# Mutating a nanobody against a bacterial HMA domain

The target was a heavy-metal-associated (HMA) domain-containing protein from a candidate division Zixibacteria bacterium; the sequence used may be just one domain of it. The site lay mainly on its β-strands, adjoining loops and C-terminal tail.

Target: MKRLKITGMKCPECAQTIKNSLEKVDGVDSALVDLDKDEATIMFEGSGPNDEALITAVKDSGYTADVITPTSKK

The binder was a 120-residue nanobody, numbered here sequentially along its chain, without an antibody numbering scheme.

Starting nanobody: QVQLQESGGGLVQPGGSLRLSCAASGSISSMDILGWYRQDPGKGRELVALIFSSGYRYYAGSVKGRFTISRDNAKNTVYLEMSSLKPEDTAVYYCNADLRYGTVTAIDFWGQGTQVTVSS

Predicted structure:
Amino acid sequence: MKRLKITGMKCPECAQTIKNSLEKVDGVDSALVDLDKDEATIMFEGSGPNDEALITAVKDSGYTADVITPTSKK
Amino acid sequence: QVQLQESGGGLVQPGGSLRLSCAASGSISSMDILGWYRQDPGKGRELVALIFSSGYRYYAGSVKGRFTISRDNAKNTVYLEMSSLKPEDTAVYYCNADLRYGTVTAIDFWGQGTQVTVSS
């Protein structure tokens, strides 16, 4: 999975628009957009979507996205 | 630090069922996303199922309708109920916990893995 911080998302219609745009990106299985957390989670199988494609899809919808980078702990 | 330990793997016949457990050494109630991944030899880890802090659940298409993810915060445990198992489900299964840290950072915790083998 991949996680995005989304800036400018204020309403449920905004969240649905962003979800629809993200789910059109090649390699995305589904997207969960959380209005209260200003986040989207991108679920995929295999190698998944390109980070820049995700950022572009959100930008084309009128919003801003930043990729949340995981740091593994053991 | 959170440490994760999987159990419940084993050898099962096609069509059989298994329940995987993932015990955490720390509280899982603070984790944003809990999940199960699996890995075939020579391949990367593949997403199987997620459970979100909101209670939303995601399943990979290959397991949807056959697997169920759940969590028990009181026991600090995540479960994967597996039914109608197929030889293609043979893999090492890993538990994963994801905690949001900072504005654009998250911390992932991984278990050691448990082997599931589906064979006649």

Nothing was measured in the lab: every structure and effect came from computational prediction. Each mutant was made from, and compared with, the best design so far, called the reference.

## 1. Y56S

Y56, in the nanobody's CDR2, packed against L32 on a target strand. Replacing it with serine was predicted to be neutral, and the reference stood. Serine only grazed the leucine, so this ring contact was probably dispensable.

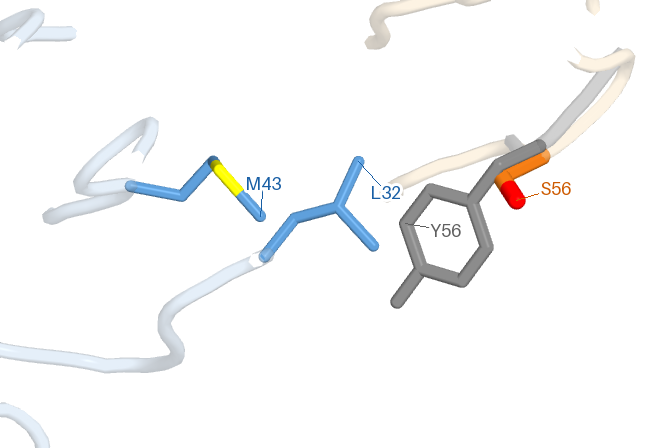
Y56S near target L32 and M43, with the old side chain in gray, the new one in orange and target residues in blue. In every panel, a dashed line is a polar contact in that particular model; the text counts only contacts that most of the models share.

## 2. Y58P

Also in CDR2, Y58 hydrogen-bonded to target D29 and lay against both D29 and M43. With proline here, predicted affinity fell steeply and the mutant was dropped. No reliable binding pose emerged. Proline lacks both the aromatic ring and the hydroxyl, and may also have distorted the backbone.

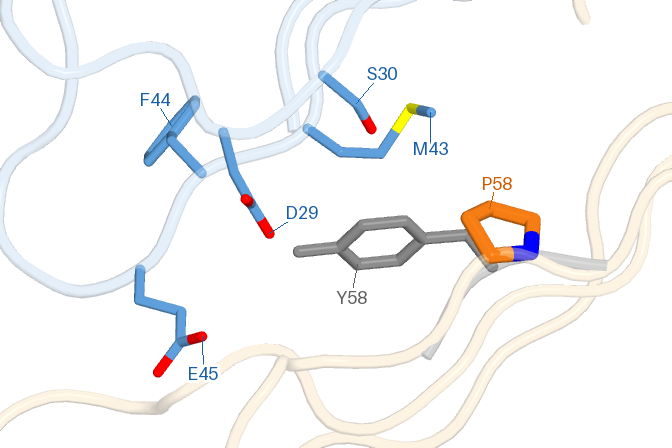
Y58P laid onto the reference pose, with target D29, S30, M43, F44 and E45.

## 3. L50E

The CDR2 leucine changed to glutamate here had rested against target M1 and M43. The mutation was predicted to be severely deleterious and was discarded. The complex could not be modelled with confidence, plausibly because a carboxylate is costly to bury against methionines.

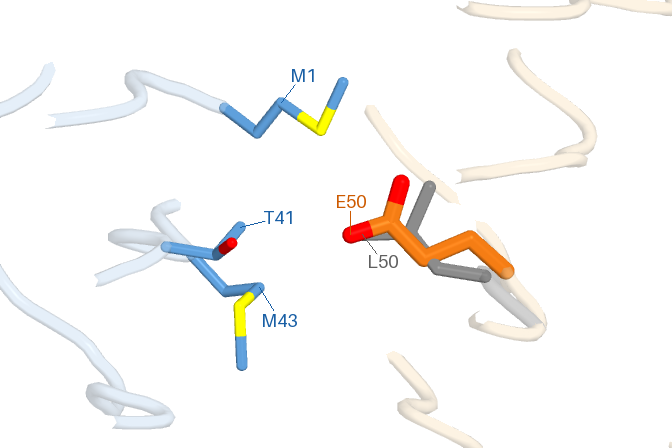
L50E laid onto the reference pose, with target M1, T41 and M43.

## 4. T103R

In CDR3, T103 only brushed target K5 and I68. The modelled interface improved with arginine, and this mutant became the reference. R103 formed a salt bridge with target D66, suggesting that its length and positive charge exploited a partner that threonine had left unused.

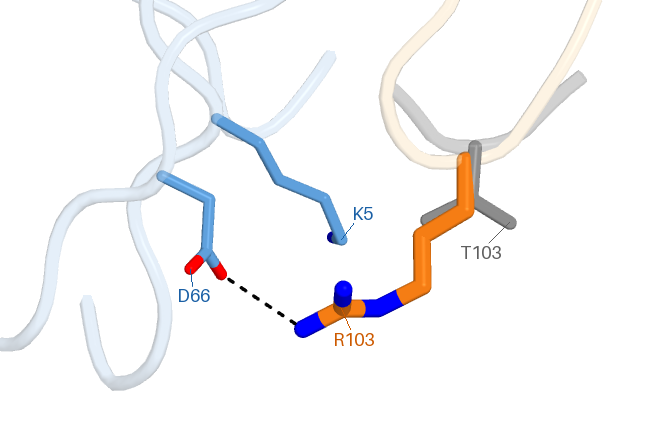
T103R beside target K5 and D66.

## 5. D32N

D32 of CDR1 formed salt bridges with target R3 and K37. Swapping it for asparagine was predicted to be very harmful, so aspartate stayed. The mutant had no trustworthy pose. Because asparagine is nearly the same size and shape, the missing negative charge was the likely cause.

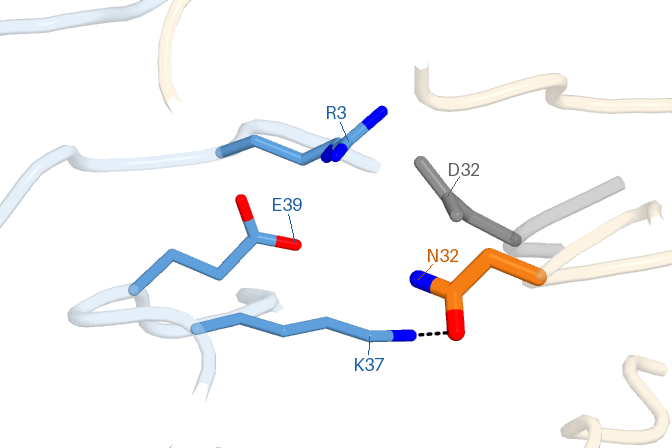
D32N with target R3, K37 and E39.

## 6. F109M

F109, late in CDR3, packed against K73 in the target's tail. Methionine lowered predicted affinity and was not kept.

M109 still touched K73, and binder A106 and D108 gained packing on target P70. However, the bridge from binder R103 to target D66 disappeared, as did binder R100's packing on target I68 and binder V104's backbone hydrogen bonding to target T69. The rigid ring may have helped hold the whole loop in place.

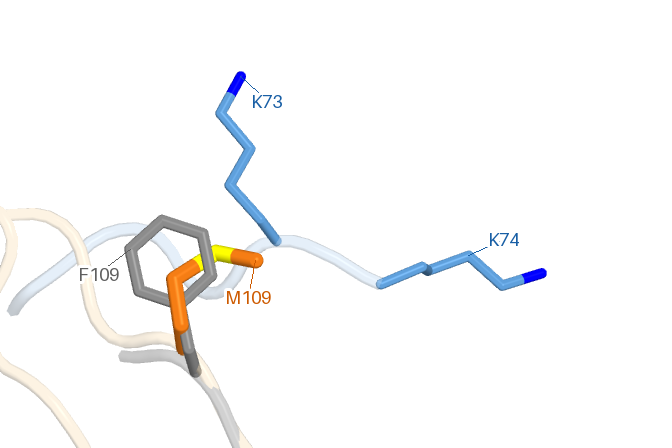
F109M next to target K73 and K74.

## 7. V104T

V104 in CDR3 packed on target D66 and hydrogen-bonded to target T69, backbone to backbone. Threonine was predicted to be harmless, leaving the reference unchanged. The packing went but the backbone bonding survived, which perhaps sufficed in this arrangement of the loop.

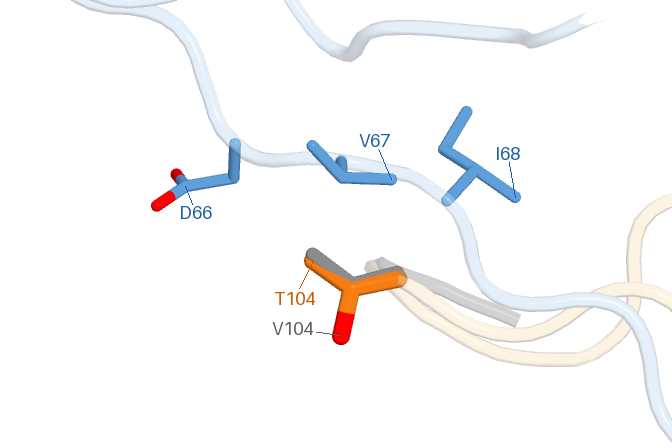
V104T alongside target D66, V67 and I68.

## 8. Y58I

This mutant put isoleucine in place of the CDR2 tyrosine that engaged target D29 and M43. The modelled interface deteriorated badly, and tyrosine was retained. As with proline, no credible pose was found. Hydrophobic bulk alone seemed insufficient, although neither substitution separated the value of the ring from that of its hydroxyl.

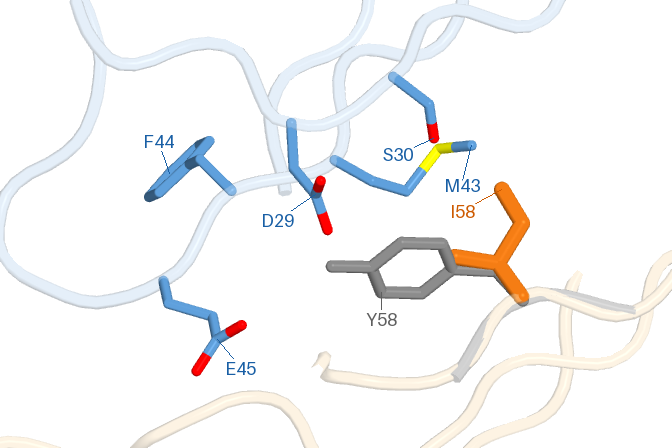
Y58I laid onto the reference pose, with target D29, S30, M43, F44 and E45.

## 9. D98E

D98 in CDR3 touched target M1 and formed a salt bridge with target R3. Lengthening it to glutamate was predicted to be beneficial, and the mutation joined T103R in the reference. E98 had the same partners, so the contacts did not explain the gain; the extra methylene may have eased the geometry.

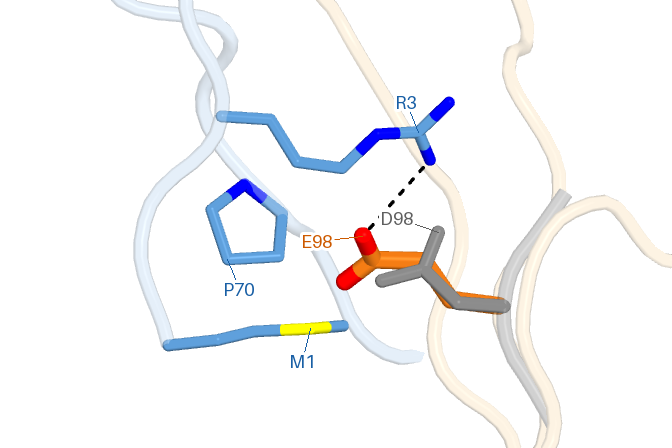
D98E with target M1, R3 and P70.

## 10. A106T

The backbone of CDR3 residue A106 hydrogen-bonded to that of target T69 and T71. Predicted affinity fell with threonine, which was rejected.

Those bonds persisted, but the surroundings shifted. Binder E98 lost its packing on target M1, binder R103 lost its packing on target K5, and binder V104 moved from target D66 to I68. Binder R100 also came close to the like-charged target R3. The branched side chain may have nudged the loop into a poorer fit.

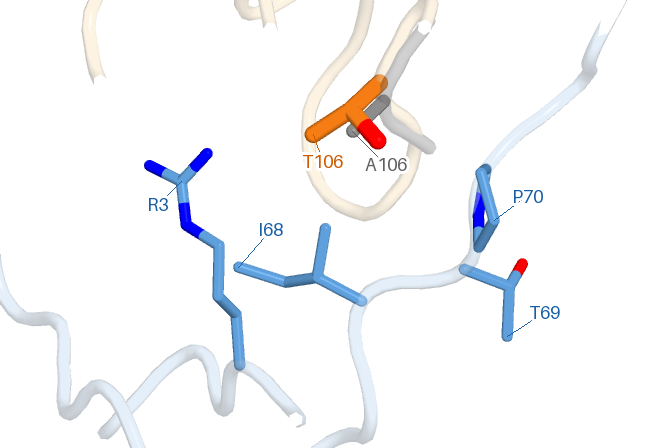
A106T among target R3, I68, T69 and P70.

## 11. S53A

S53 of CDR2 hydrogen-bonded to K37 on a target helix. Trimming it to alanine was predicted to be neutral, and the reference was kept. A53 made no lasting target contact, implying that the bond had contributed little.

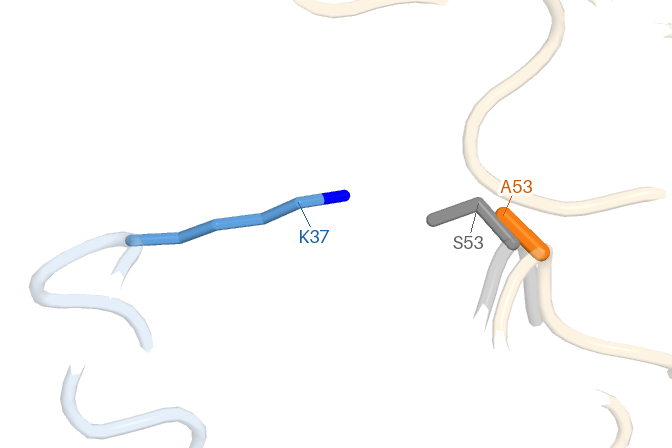
S53A near target K37.

## 12. D108E

D108 in CDR3 met target T71 through backbone hydrogen bonding. Glutamate was predicted to be helpful and was carried into the reference. E108 preserved that bonding and added packing against target P70. With the charge unchanged, its greater reach was the likely advantage.

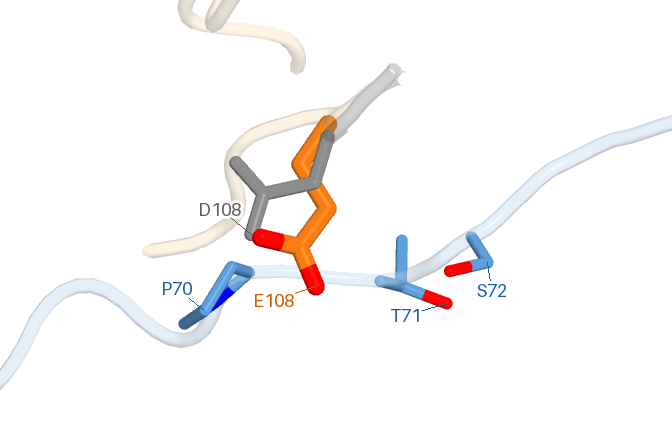
D108E against target P70, T71 and S72.

## 13. S30G

S30 in CDR1 had no persistent contact with the target. Glycine left predicted affinity about level and was not adopted. It made no contact either, and although binder R100 drew near target R3, this had no evident cost.

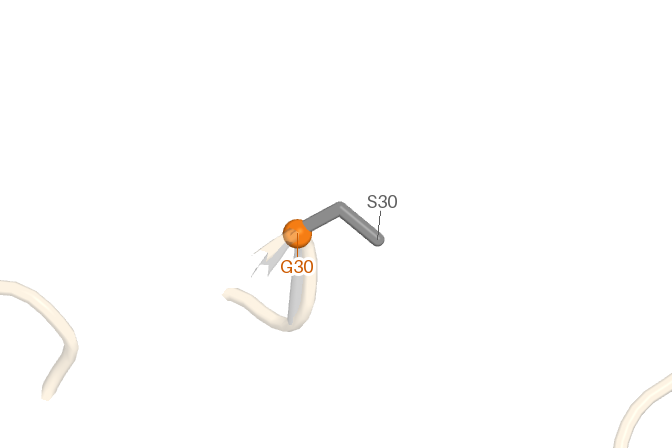
S30G, with no target residue close enough to draw.

## 14. I107D

I107 of CDR3 packed against target K73. When it became aspartate, predicted affinity rose, giving a new reference. D107 kept the packing and added a salt bridge to the lysine, a plausible source of the gain.

The loop also rearranged. Binder E98 gained packing on target P70, binder R100 hydrogen-bonded to the backbone of target K37, and binder V104 shifted from target D66 to I68. Binder V104 and A106 both lost their backbone bonding to target T69.

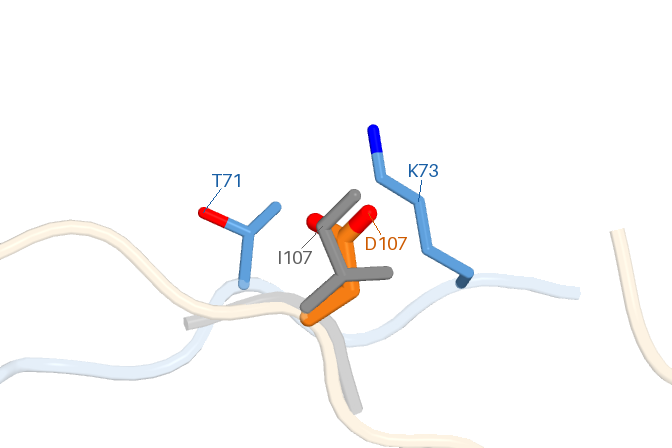
I107D with target T71 and K73.

## 15. S30G

The same CDR1 serine, still without a steady target partner, was changed to glycine in the updated reference. The mutation was again predicted to be harmless and was left out. Glycine likewise stayed clear of the target, consistent with a position outside the interface.

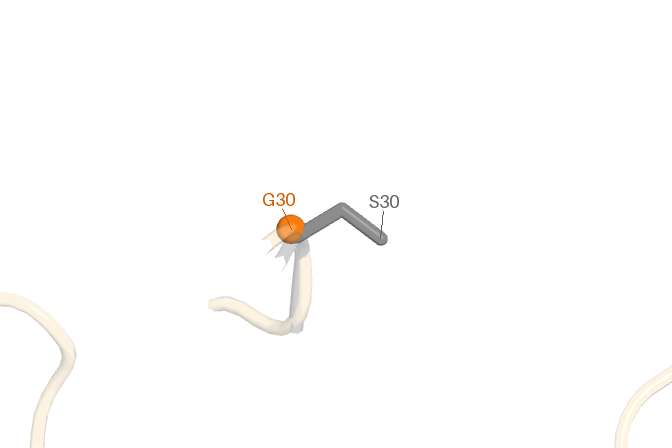
S30G, with no target residue within drawing range.

## 16. L34V

L34 in CDR1 made no regular contact with the target. The modelled interface was about as good with valine, so the reference stood. V34 did not engage the target either. Binder R100 gained packing on target K5 and binder V104 recovered its backbone bonding to target T69, without a clear benefit.

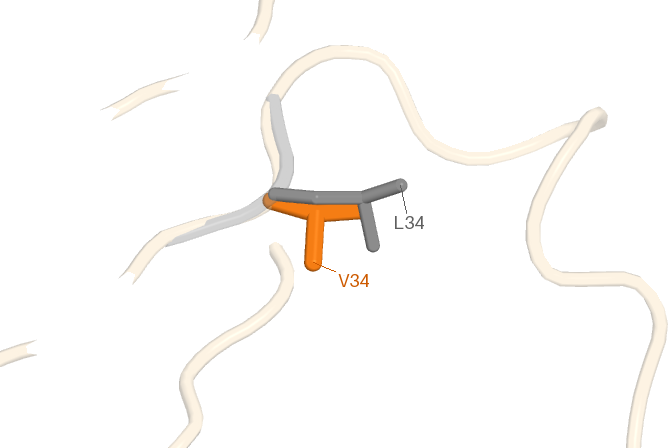
L34V, with no target residue near enough to show.

## 17. R57L

R57 sat between the CDR2 tyrosines but had no stable target partner. Leucine was predicted to be neutral and was not taken forward. It found no partner either, so the charge here appeared unimportant to the interface.

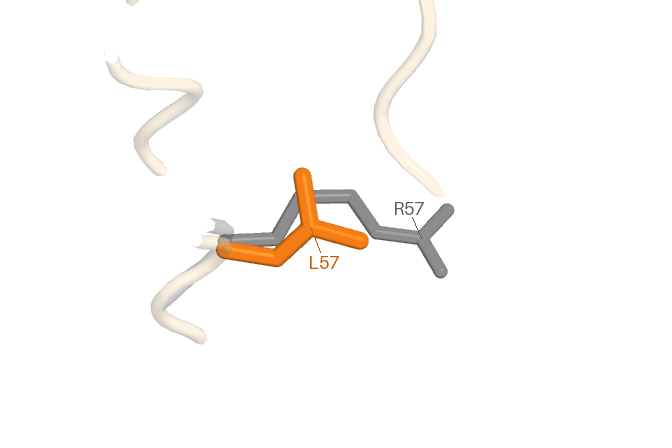
R57L, with no target residue close enough to appear.

## 18. V104T

Threonine was tried again at V104, which in the current CDR3 packed on target I68. It was predicted to be deleterious, and valine stayed.

T104 left I68, packing on target D66 and bonding to the backbone of target T69 instead. The same mutation had been neutral in mutant 7, when valine was not resting on I68. A polar side chain probably became costly only once this position had a hydrophobic partner.

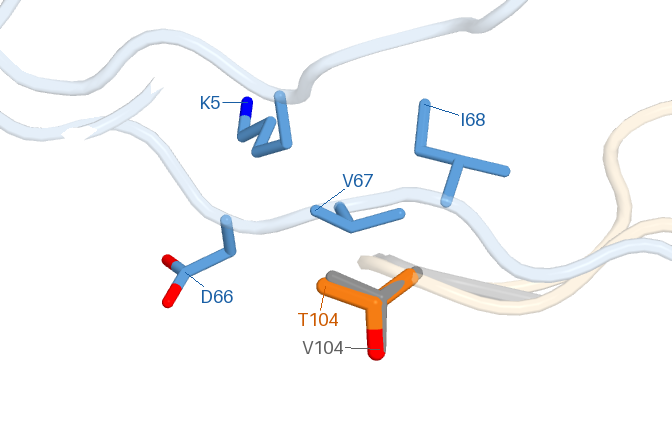
V104T with target K5, D66, V67 and I68.

## The final design

The best design was mutant 14, carrying D98E, T103R, I107D and D108E, all in CDR3. Its modelled interface was confident and far better than the starting one.

Final nanobody: QVQLQESGGGLVQPGGSLRLSCAASGSISSMDILGWYRQDPGKGRELVALIFSSGYRYYAGSVKGRFTISRDNAKNTVYLEMSSLKPEDTAVYYCNAELRYGRVTADEFWGQGTQVTVSS

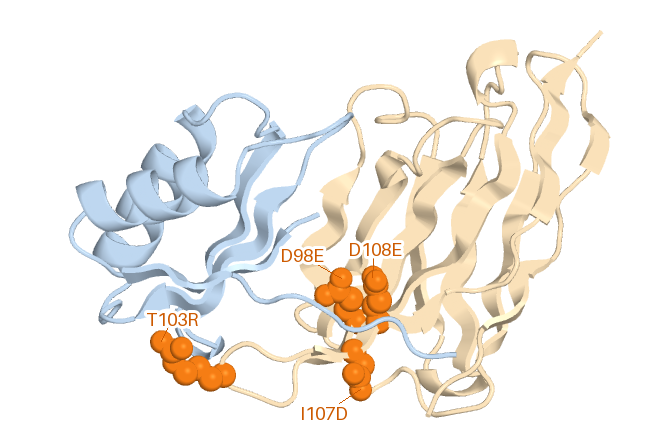
The final complex, with the target in pale blue, the nanobody in pale orange and the side chains that differ from the start as orange spheres.

## What this target wants from a binder

On the target's strands, the predictions favored a hydrophobic leucine at binder position 50, against target M1 and M43, and tyrosine at 58, against target D29 and M43. Charge at 50, or proline or isoleucine at 58, was heavily penalized. Binder I33, L47 and F52 also packed on this face but were not tested.

The predictions also favored complementary charges: aspartate at binder position 32 for target R3 and K37, glutamate at 98 for target R3, arginine at 103 for target D66, and aspartate at 107 for target K73. Neutralizing position 32 was particularly costly.

Along the target's tail, where CDR3 paired backbone to backbone, they preferred glutamate at binder position 108, small alanine over threonine at 106, and aromatic phenylalanine over methionine at 109. They preferred valine to threonine at 104 once it packed on target I68. Binder positions 30, 34, 53, 56 and 57 tolerated the substitutions tried, with no clear predicted gain.